Q: What is the target, and where does the binder sit?

A: It is a DUF4143 domain-containing protein from Sphingomonadales, possibly just one domain of it. The site spans strands rich in aromatic residues, along with neighbouring helices and loops.

Q: The target sequence is: MLSADELYMRFYDRLEGDSPFLYHEVASVGFLASSAAMAGYLPMNEYDVFKKGKLDKRYKERGRADLWFDAGDRCYSFEFKRTRRPVTMGYLEDRLNSALEDINCIYSEEYHYAAACLVTVATEPKRIAVCQDFGRSRLVDFAYQIGPVEEPAFLFFRLKV

The starting design, a 91-residue minibinder, is: MSEADEKIDEIFDKYPNWAMARVSVKEIEDEEEREELIEMLKETLLFLKGLFEGSPSFDREDYDFEAFVFLVEEDGEEVYNIVVAAKKKKS

Folding the sequences together gives this model.
């Protein structure tokens, strides 16, 4: 079985320094779904849900959630944002909160647990330090660092509670 | 560094090589709600760890857990922090 880091490094090597997290958000979600399937979970991309209206939250609208997992006893709903500019902790917080707002629009009957995820790649020492500090802060519930030492990828999670 | 960040750092230093998850909530109504939040963190921690480490399955019985609940003041408001740490048992 491949870890997420091993899978990411295969993309990075085969794509000569490119990766799903550098391509676009849909590719990033697809990477996580692939990692989940390899770990033995049941992922589903772009699954149908009911959401609160974006302009008026009293309305119930049909929509899609970025990613859903069946993890056995529980199911999870995830919403994602990607940034290419991890320049400050404040910016990262704003981007992660945007993903959390997407989760807040999904009716709670659609999941047992839900999380927002922000993905980014840091390409220089200052940005790596910002991401490492952000991942250790109270603003993030879980954080993972994968990929090459000089250009690591970060995933930051915030649980809906 | 906030008071919450300091307490979390102390836990991290005491439990090196443990996987950790945390959340902040404004209110914990009773012991049942506290236990439900701890359980959510345990389940989510193992799910994410399995996802990232490529484990096709995992068993809670293979892990030791520690849970911490503390109240801190953030921006003039009291906020509960819940932290769960997990480490795979040596068999």

What kind of evidence is there?

A: All structures and outcomes here are computed predictions, untested by experiment.

Q: Binder Phe52, in helix 2, rests against target Ala4, Tyr144, Leu155 and Phe157. Is the substitution F52L bad news for binding?

A: It is predicted to be neither good nor bad, so the starting design stays. Leu52 keeps a backbone hydrogen bond with target Ala4 and trades Leu155 and Phe157 for Phe142. An aromatic ring seems dispensable here.

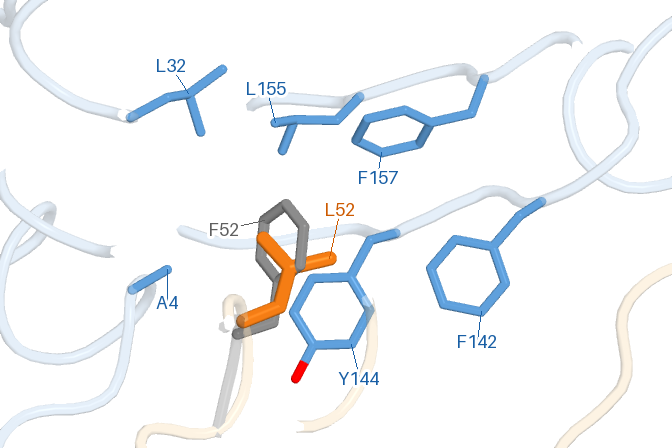
F52L, with the old side chain gray, the new one orange, and target residues including Ala4, Phe142 and Tyr144 blue. The close-ups each come from a single predicted structure, whose polar contacts are dashed; the text counts only contacts that most of the models share.

Q: Binder Arg22 hydrogen-bonds to the target backbone at Arg136, Ser137 and Asp141, while binder Phe47 nestles among target Tyr41, Phe69, Ala71, Tyr76 and Phe78. Does the R22D/F47W mutant gain or lose affinity?

A: It loses a great deal of predicted affinity, and no reliable bound arrangement emerges. Tryptophan may overfill the aromatic pocket, or aspartate may fail to replace arginine's hydrogen bonds.

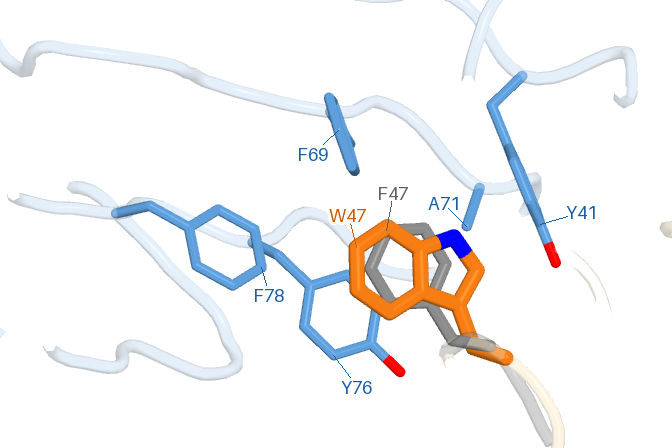
F47W among target Tyr41, Phe69, Ala71, Tyr76 and Phe78.

Q: Binder Gly50, in helix 2, only grazes target Ala39 and Tyr41. Is G50A deleterious?

A: Yes, it is predicted to be. Ala50 presses on target Tyr41, and hydrogen bonds disappear from binder Phe47 to that tyrosine and from binder Thr44 to target Tyr76. Even a methyl group may keep the helix from seating closely.

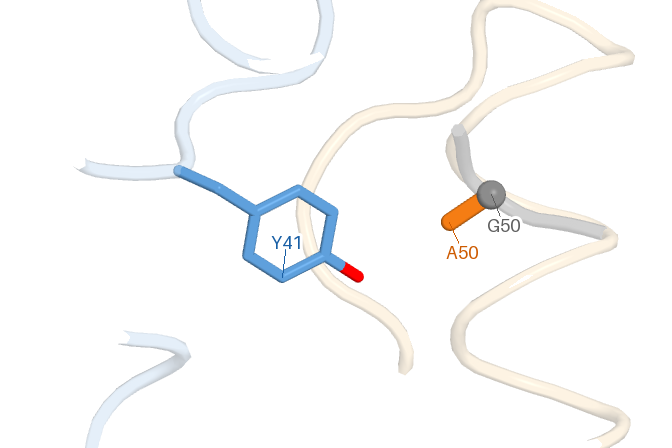
G50A beside target Tyr41.

Q: In the same helix, Leu41 brushes target Phe142 and Leu159, and Leu48 lies against target Phe142, Tyr144 and Phe157. How would you classify L41G/L48W?

A: As strongly affinity-reducing in the predictions, with no dependable placement of the binder. Glycine could loosen the helix and tryptophan could crowd the interface, but their effects cannot be separated.

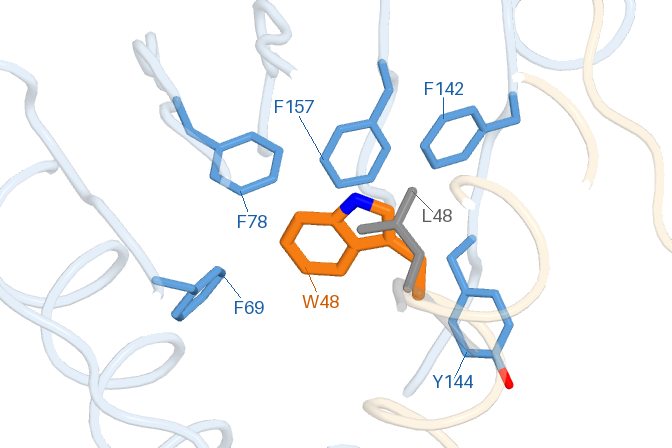
L48W with target Phe69, Phe78, Phe142, Tyr144 and Phe157.

Q: Binder Met40 contacts target Tyr113 and Val161, while Glu53, further along helix 2, skims target Ser3. What is M40K/E53R likely to do to binding?

A: Likely diminish it sharply; the predicted complex is too uncertain to read contacts from. A charge in methionine's largely nonpolar surroundings may be costly, though the charge reversal at binder position 53 could also matter.

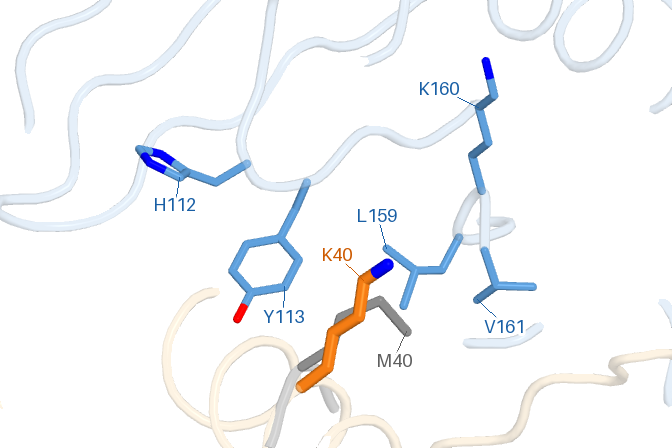
M40K near target Tyr113, Leu159, Lys160 and Val161.

Q: Binder Val25, in strand 1, touches target Val161, and binder Leu51, in helix 2, touches target Ala36 and Tyr41. Does V25F/L51M improve binding?

A: No, it makes predicted binding worse. Both new residues keep those partners, and Met51 adds target Ser35 and Phe69. Elsewhere, binder Pro56 meets target Ala39, while binder Val23 leaves target Leu159. These contacts do not clearly explain the decline.

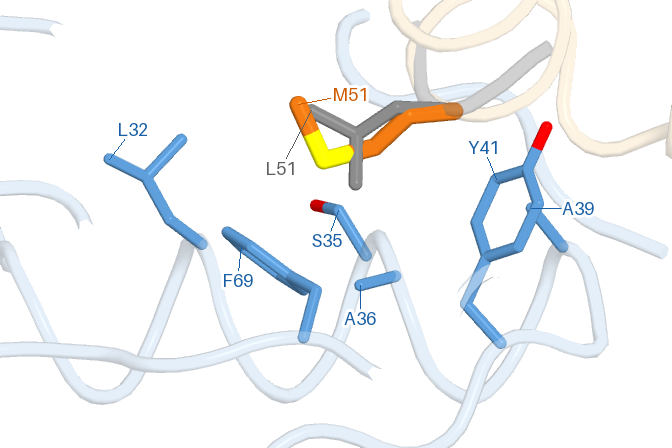
L51M with target Ser35, Ala36, Tyr41 and Phe69.

Q: Is M40L alone bad news, given that binder Met40 reaches target Tyr113 and Val161?

A: Yes, it is bad news for predicted binding. Leu40 keeps Tyr113 but loses Val161, and binder Thr44 loses its backbone hydrogen bond to target Tyr76. Methionine's long, flexible chain may fit where a branched one does not.

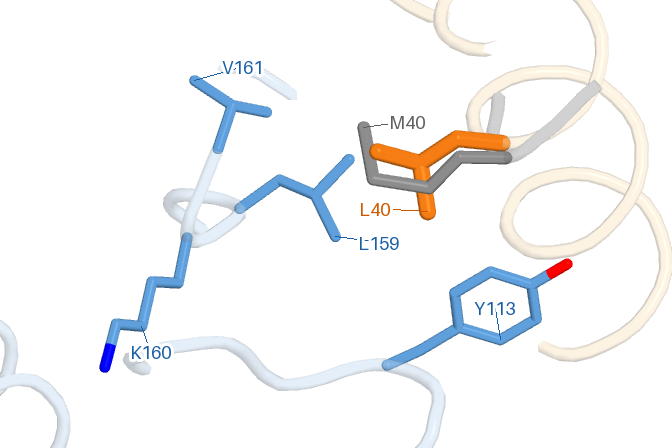
M40L near target Tyr113, Leu159 and Val161.

Q: Binder Gly50 lies just beside target Ala39 and Tyr41, and binder Phe52 covers target Ala4, Tyr144, Leu155 and Phe157. Does G50M/F52M gain or lose affinity?

A: It loses predicted affinity, so the starting design remains the best so far. Met52 swaps target Phe157 for Ile146, while Met50 adds little contact. As with G50A, binder Phe47 loses its hydrogen bond to target Tyr41, hinting that a side chain at binder position 50 contributes.

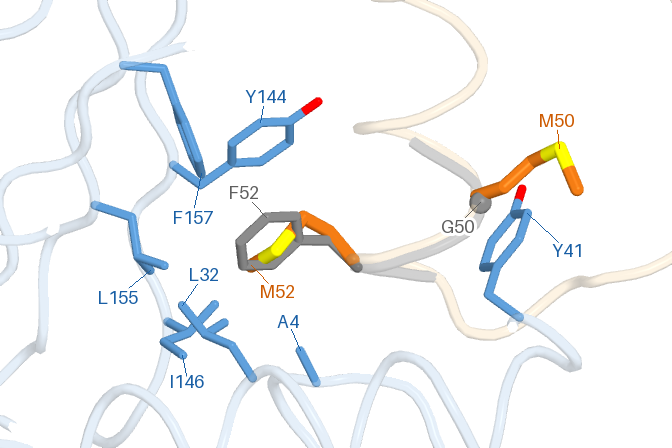
F52M and G50M with target Ala4, Tyr41, Tyr144, Ile146 and Leu155.

Q: Binder Glu43, in helix 2, forms a salt bridge with target Arg74 and hydrogen bonds with Tyr76 and Tyr113. Binder Pro56, in a loop, grazes target Met1 and Ala39. Is E43D/P56S deleterious?

A: No, it is predicted to be advantageous, and both substitutions carry forward. Asp43 retains the salt bridge and the bond to target Tyr113. Ser56 hydrogen-bonds to target Ala39 through both backbone and side chain, and lies against Gly40 and Tyr41. Proline cannot donate such bonds, which may explain the gain, although Asp43 could contribute.

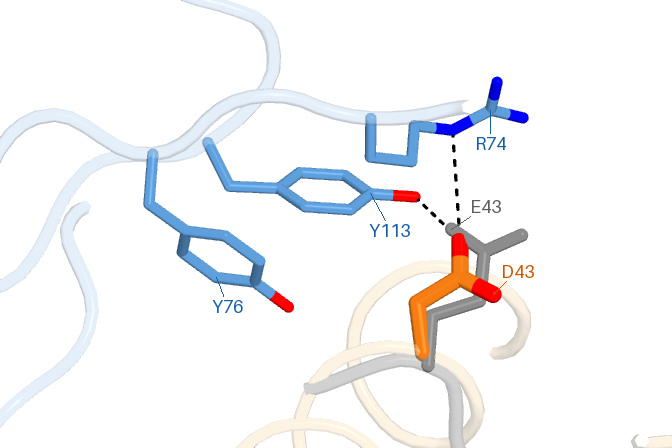
E43D with target Arg74, Tyr76 and Tyr113.

Q: The binder's next loop residue, Ser57, has no lasting contact with the target. Does S57D improve binding?

A: Yes, in the predictions, and this becomes the best design so far. Asp57 also makes no persistent contact, and binder Ser56 stops touching target Gly40. The contacts do not explain the gain; aspartate might favor a suitable loop shape.

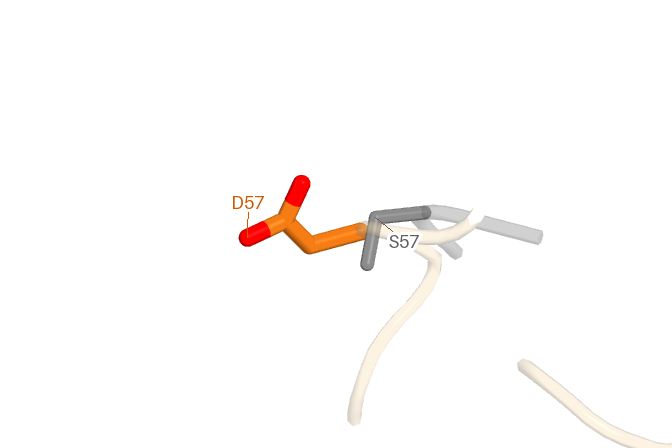
S57D, with no target residue close enough to draw.

Q: Binder Glu39, in helix 2, skims target Tyr113, while binder Ser56 bonds to target Ala39 and touches Tyr41. What is E39K/S56E likely to do to binding?

A: It is expected to diminish it, so neither substitution stays. Lys39 remains marginal, and Glu56 abandons Ala39 and Tyr41 for target Met1. Losing the loop's hydrogen bonds is a plausible cause, though the charge changes may matter too.

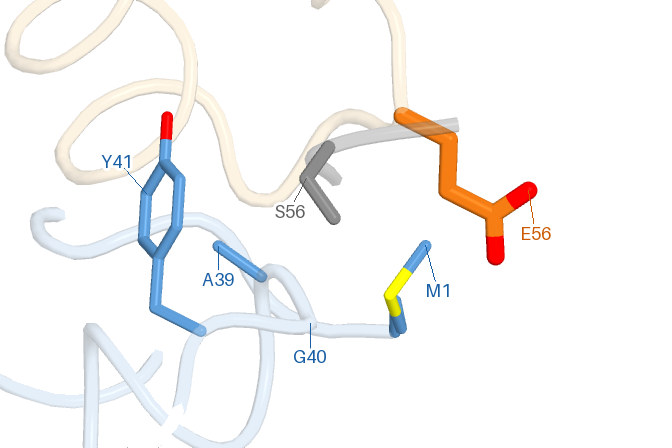
S56E with target Met1, Ala39, Gly40 and Tyr41.

Q: Binder Leu37, in helix 2, just reaches target Val161, and binder Leu48 sits on target Phe142, Tyr144 and Phe157. How would you classify L37P/L48M?

A: Neutral for predicted affinity, and it is not kept. Pro37 has no stable target contact, while Met48 keeps leucine's partners and adds target Phe78. Binder Ser2 and Arg22 lose hydrogen bonds to target Arg138. The aromatic patch appears to tolerate a flexible nonpolar chain.

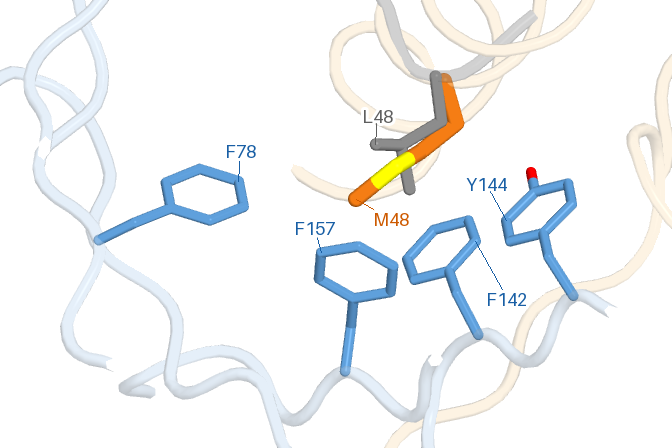
L48M against target Phe78, Phe142, Tyr144 and Phe157.

Q: Binder Leu46 brushes target Tyr41, and binder Leu51 now rests on target Ser35 and Ala36. Does L46Q/L51S improve binding?

A: No, it makes predicted binding far worse. Neither new residue holds a contact, the binder shifts, and its Met40 and Thr44 lose packing against target Leu159 and Tyr76, respectively. These polar replacements probably remove hydrophobic support that positions helix 2.

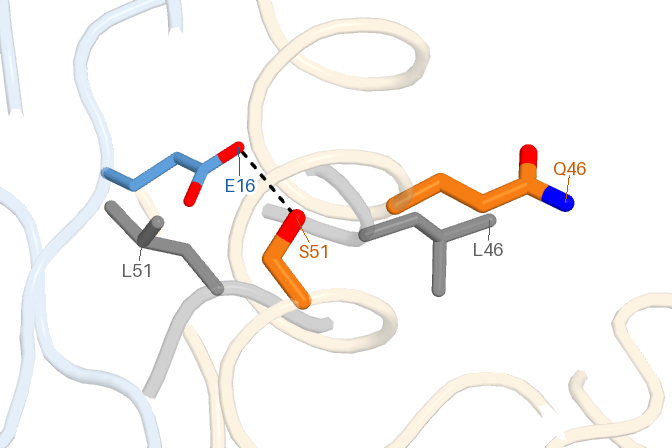
L51S and L46Q with target Glu16, the earlier binder overlaid on the mutant's pose.

Q: In the binder's loops, Ser2 hydrogen-bonds to target Arg138 and Phe58 lightly touches target Tyr41. Is S2K/F58N bad news?

A: Neither good nor bad for predicted binding, so the best design so far is unchanged. Both new residues lack regular target contacts, while binder Ser56 regains target Gly40. The lost interactions seem peripheral.

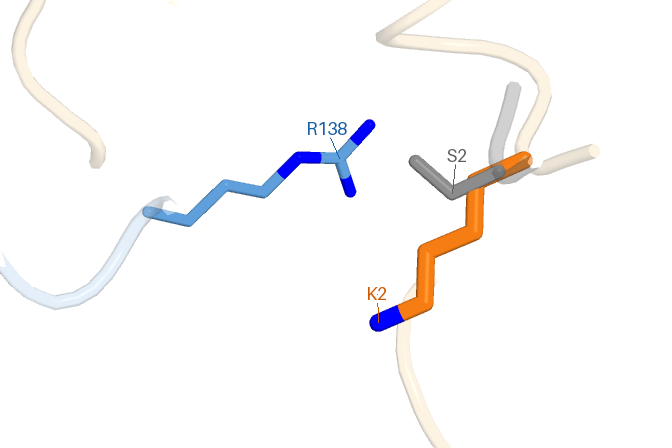
S2K near target Arg138.

Q: Binder Val23, in strand 1, contacts target Asp141, Leu159 and Val161, whereas binder Lys90, in a loop, has no consistent target partner. Does V23L/K90E gain or lose affinity?

A: It gains predicted affinity, and both substitutions are kept. Leu23 retains only target Val161, and Glu90 stays off the interface, so the contacts leave the gain unexplained. Internal packing or overall charge might be involved.

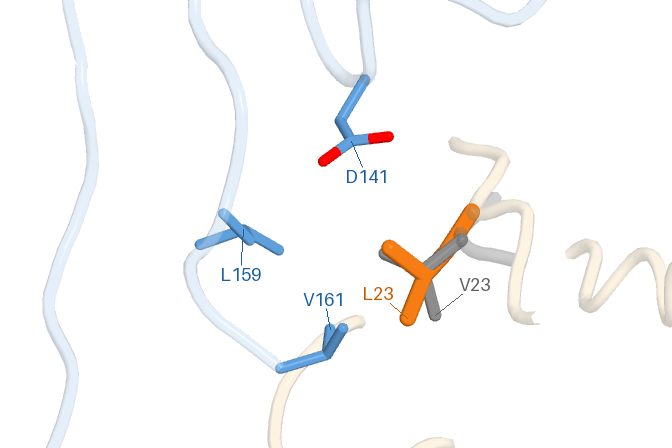
V23L with target Asp141, Leu159 and Val161.

Q: Binder Lys49, in helix 2, grazes target Tyr144, and binder Ser56 still bonds to target Ala39 and touches Tyr41. Is K49W/S56P deleterious?

A: Yes, it is predicted to be. Trp49 makes only glancing contact with Tyr144, and Pro56 touches Ala39 without hydrogen-bonding to it. This again suggests that serine anchors the loop, although tryptophan may share the blame.

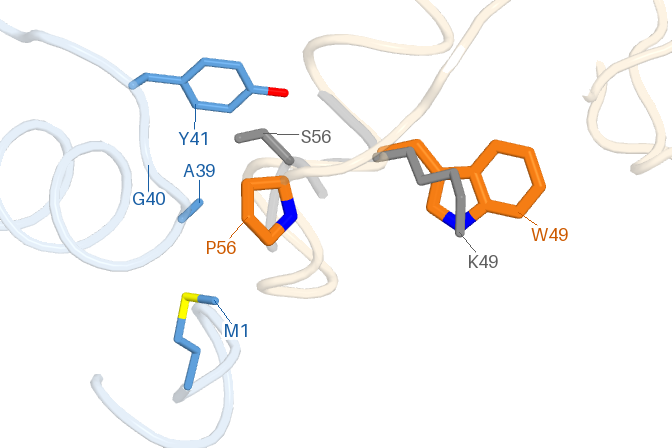
S56P and K49W with target Met1, Ala39, Gly40 and Tyr41.

Q: Which design comes out best overall?

A: The one carrying V23L, E43D, P56S, S57D and K90E. It is predicted to bind far better than the start, with a confidently modelled interface. Its sequence is: MSEADEKIDEIFDKYPNWAMARLSVKEIEDEEEREELIEMLKDTLLFLKGLFEGSSDFDREDYDFEAFVFLVEEDGEEVYNIVVAAKKKES

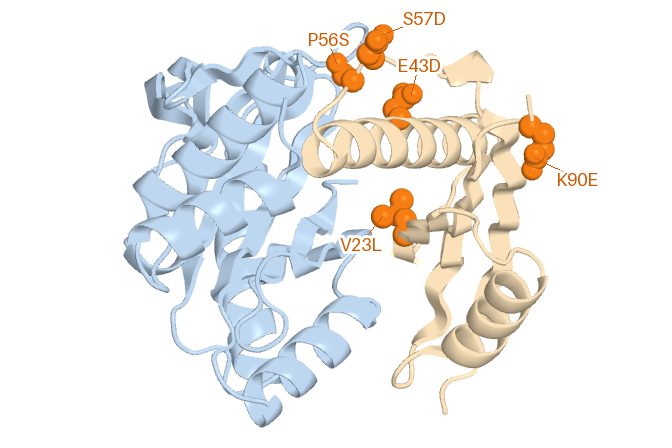
The whole final complex, with the target pale blue, the binder pale orange and the side chains that differ from the start as orange spheres.

Q: What does this target want from a binder?

A: The predictions favor a closely seated, largely hydrophobic helix face. Binder Phe47 fills the pocket around target Tyr41, Phe69, Tyr76 and Phe78, while binder Leu48 and Phe52 cover the patch around target Tyr144 and Phe157. On the binder, leucine is tolerated at 52, and methionine apparently at 48. Methionine is preferred at 40, glycine at 50 and probably leucine at 51.

Around that core, they favor polar anchors: binder Thr44 bonding to target Tyr76, an acidic residue at binder position 43 facing target Arg74, and binder Ser56 bonding to the backbone of target Ala39. Among the binder's retained substitutions, only S57D shows a benefit alone; the others are supported in pairs.

They disfavor alanine at binder position 50 and leucine at 40. Less certainly, because the evidence comes from paired substitutions, they also disfavor tryptophan at 47 or 48, lysine at 40, polar residues at 46 and 51, and giving up the hydrogen bonds of Ser56.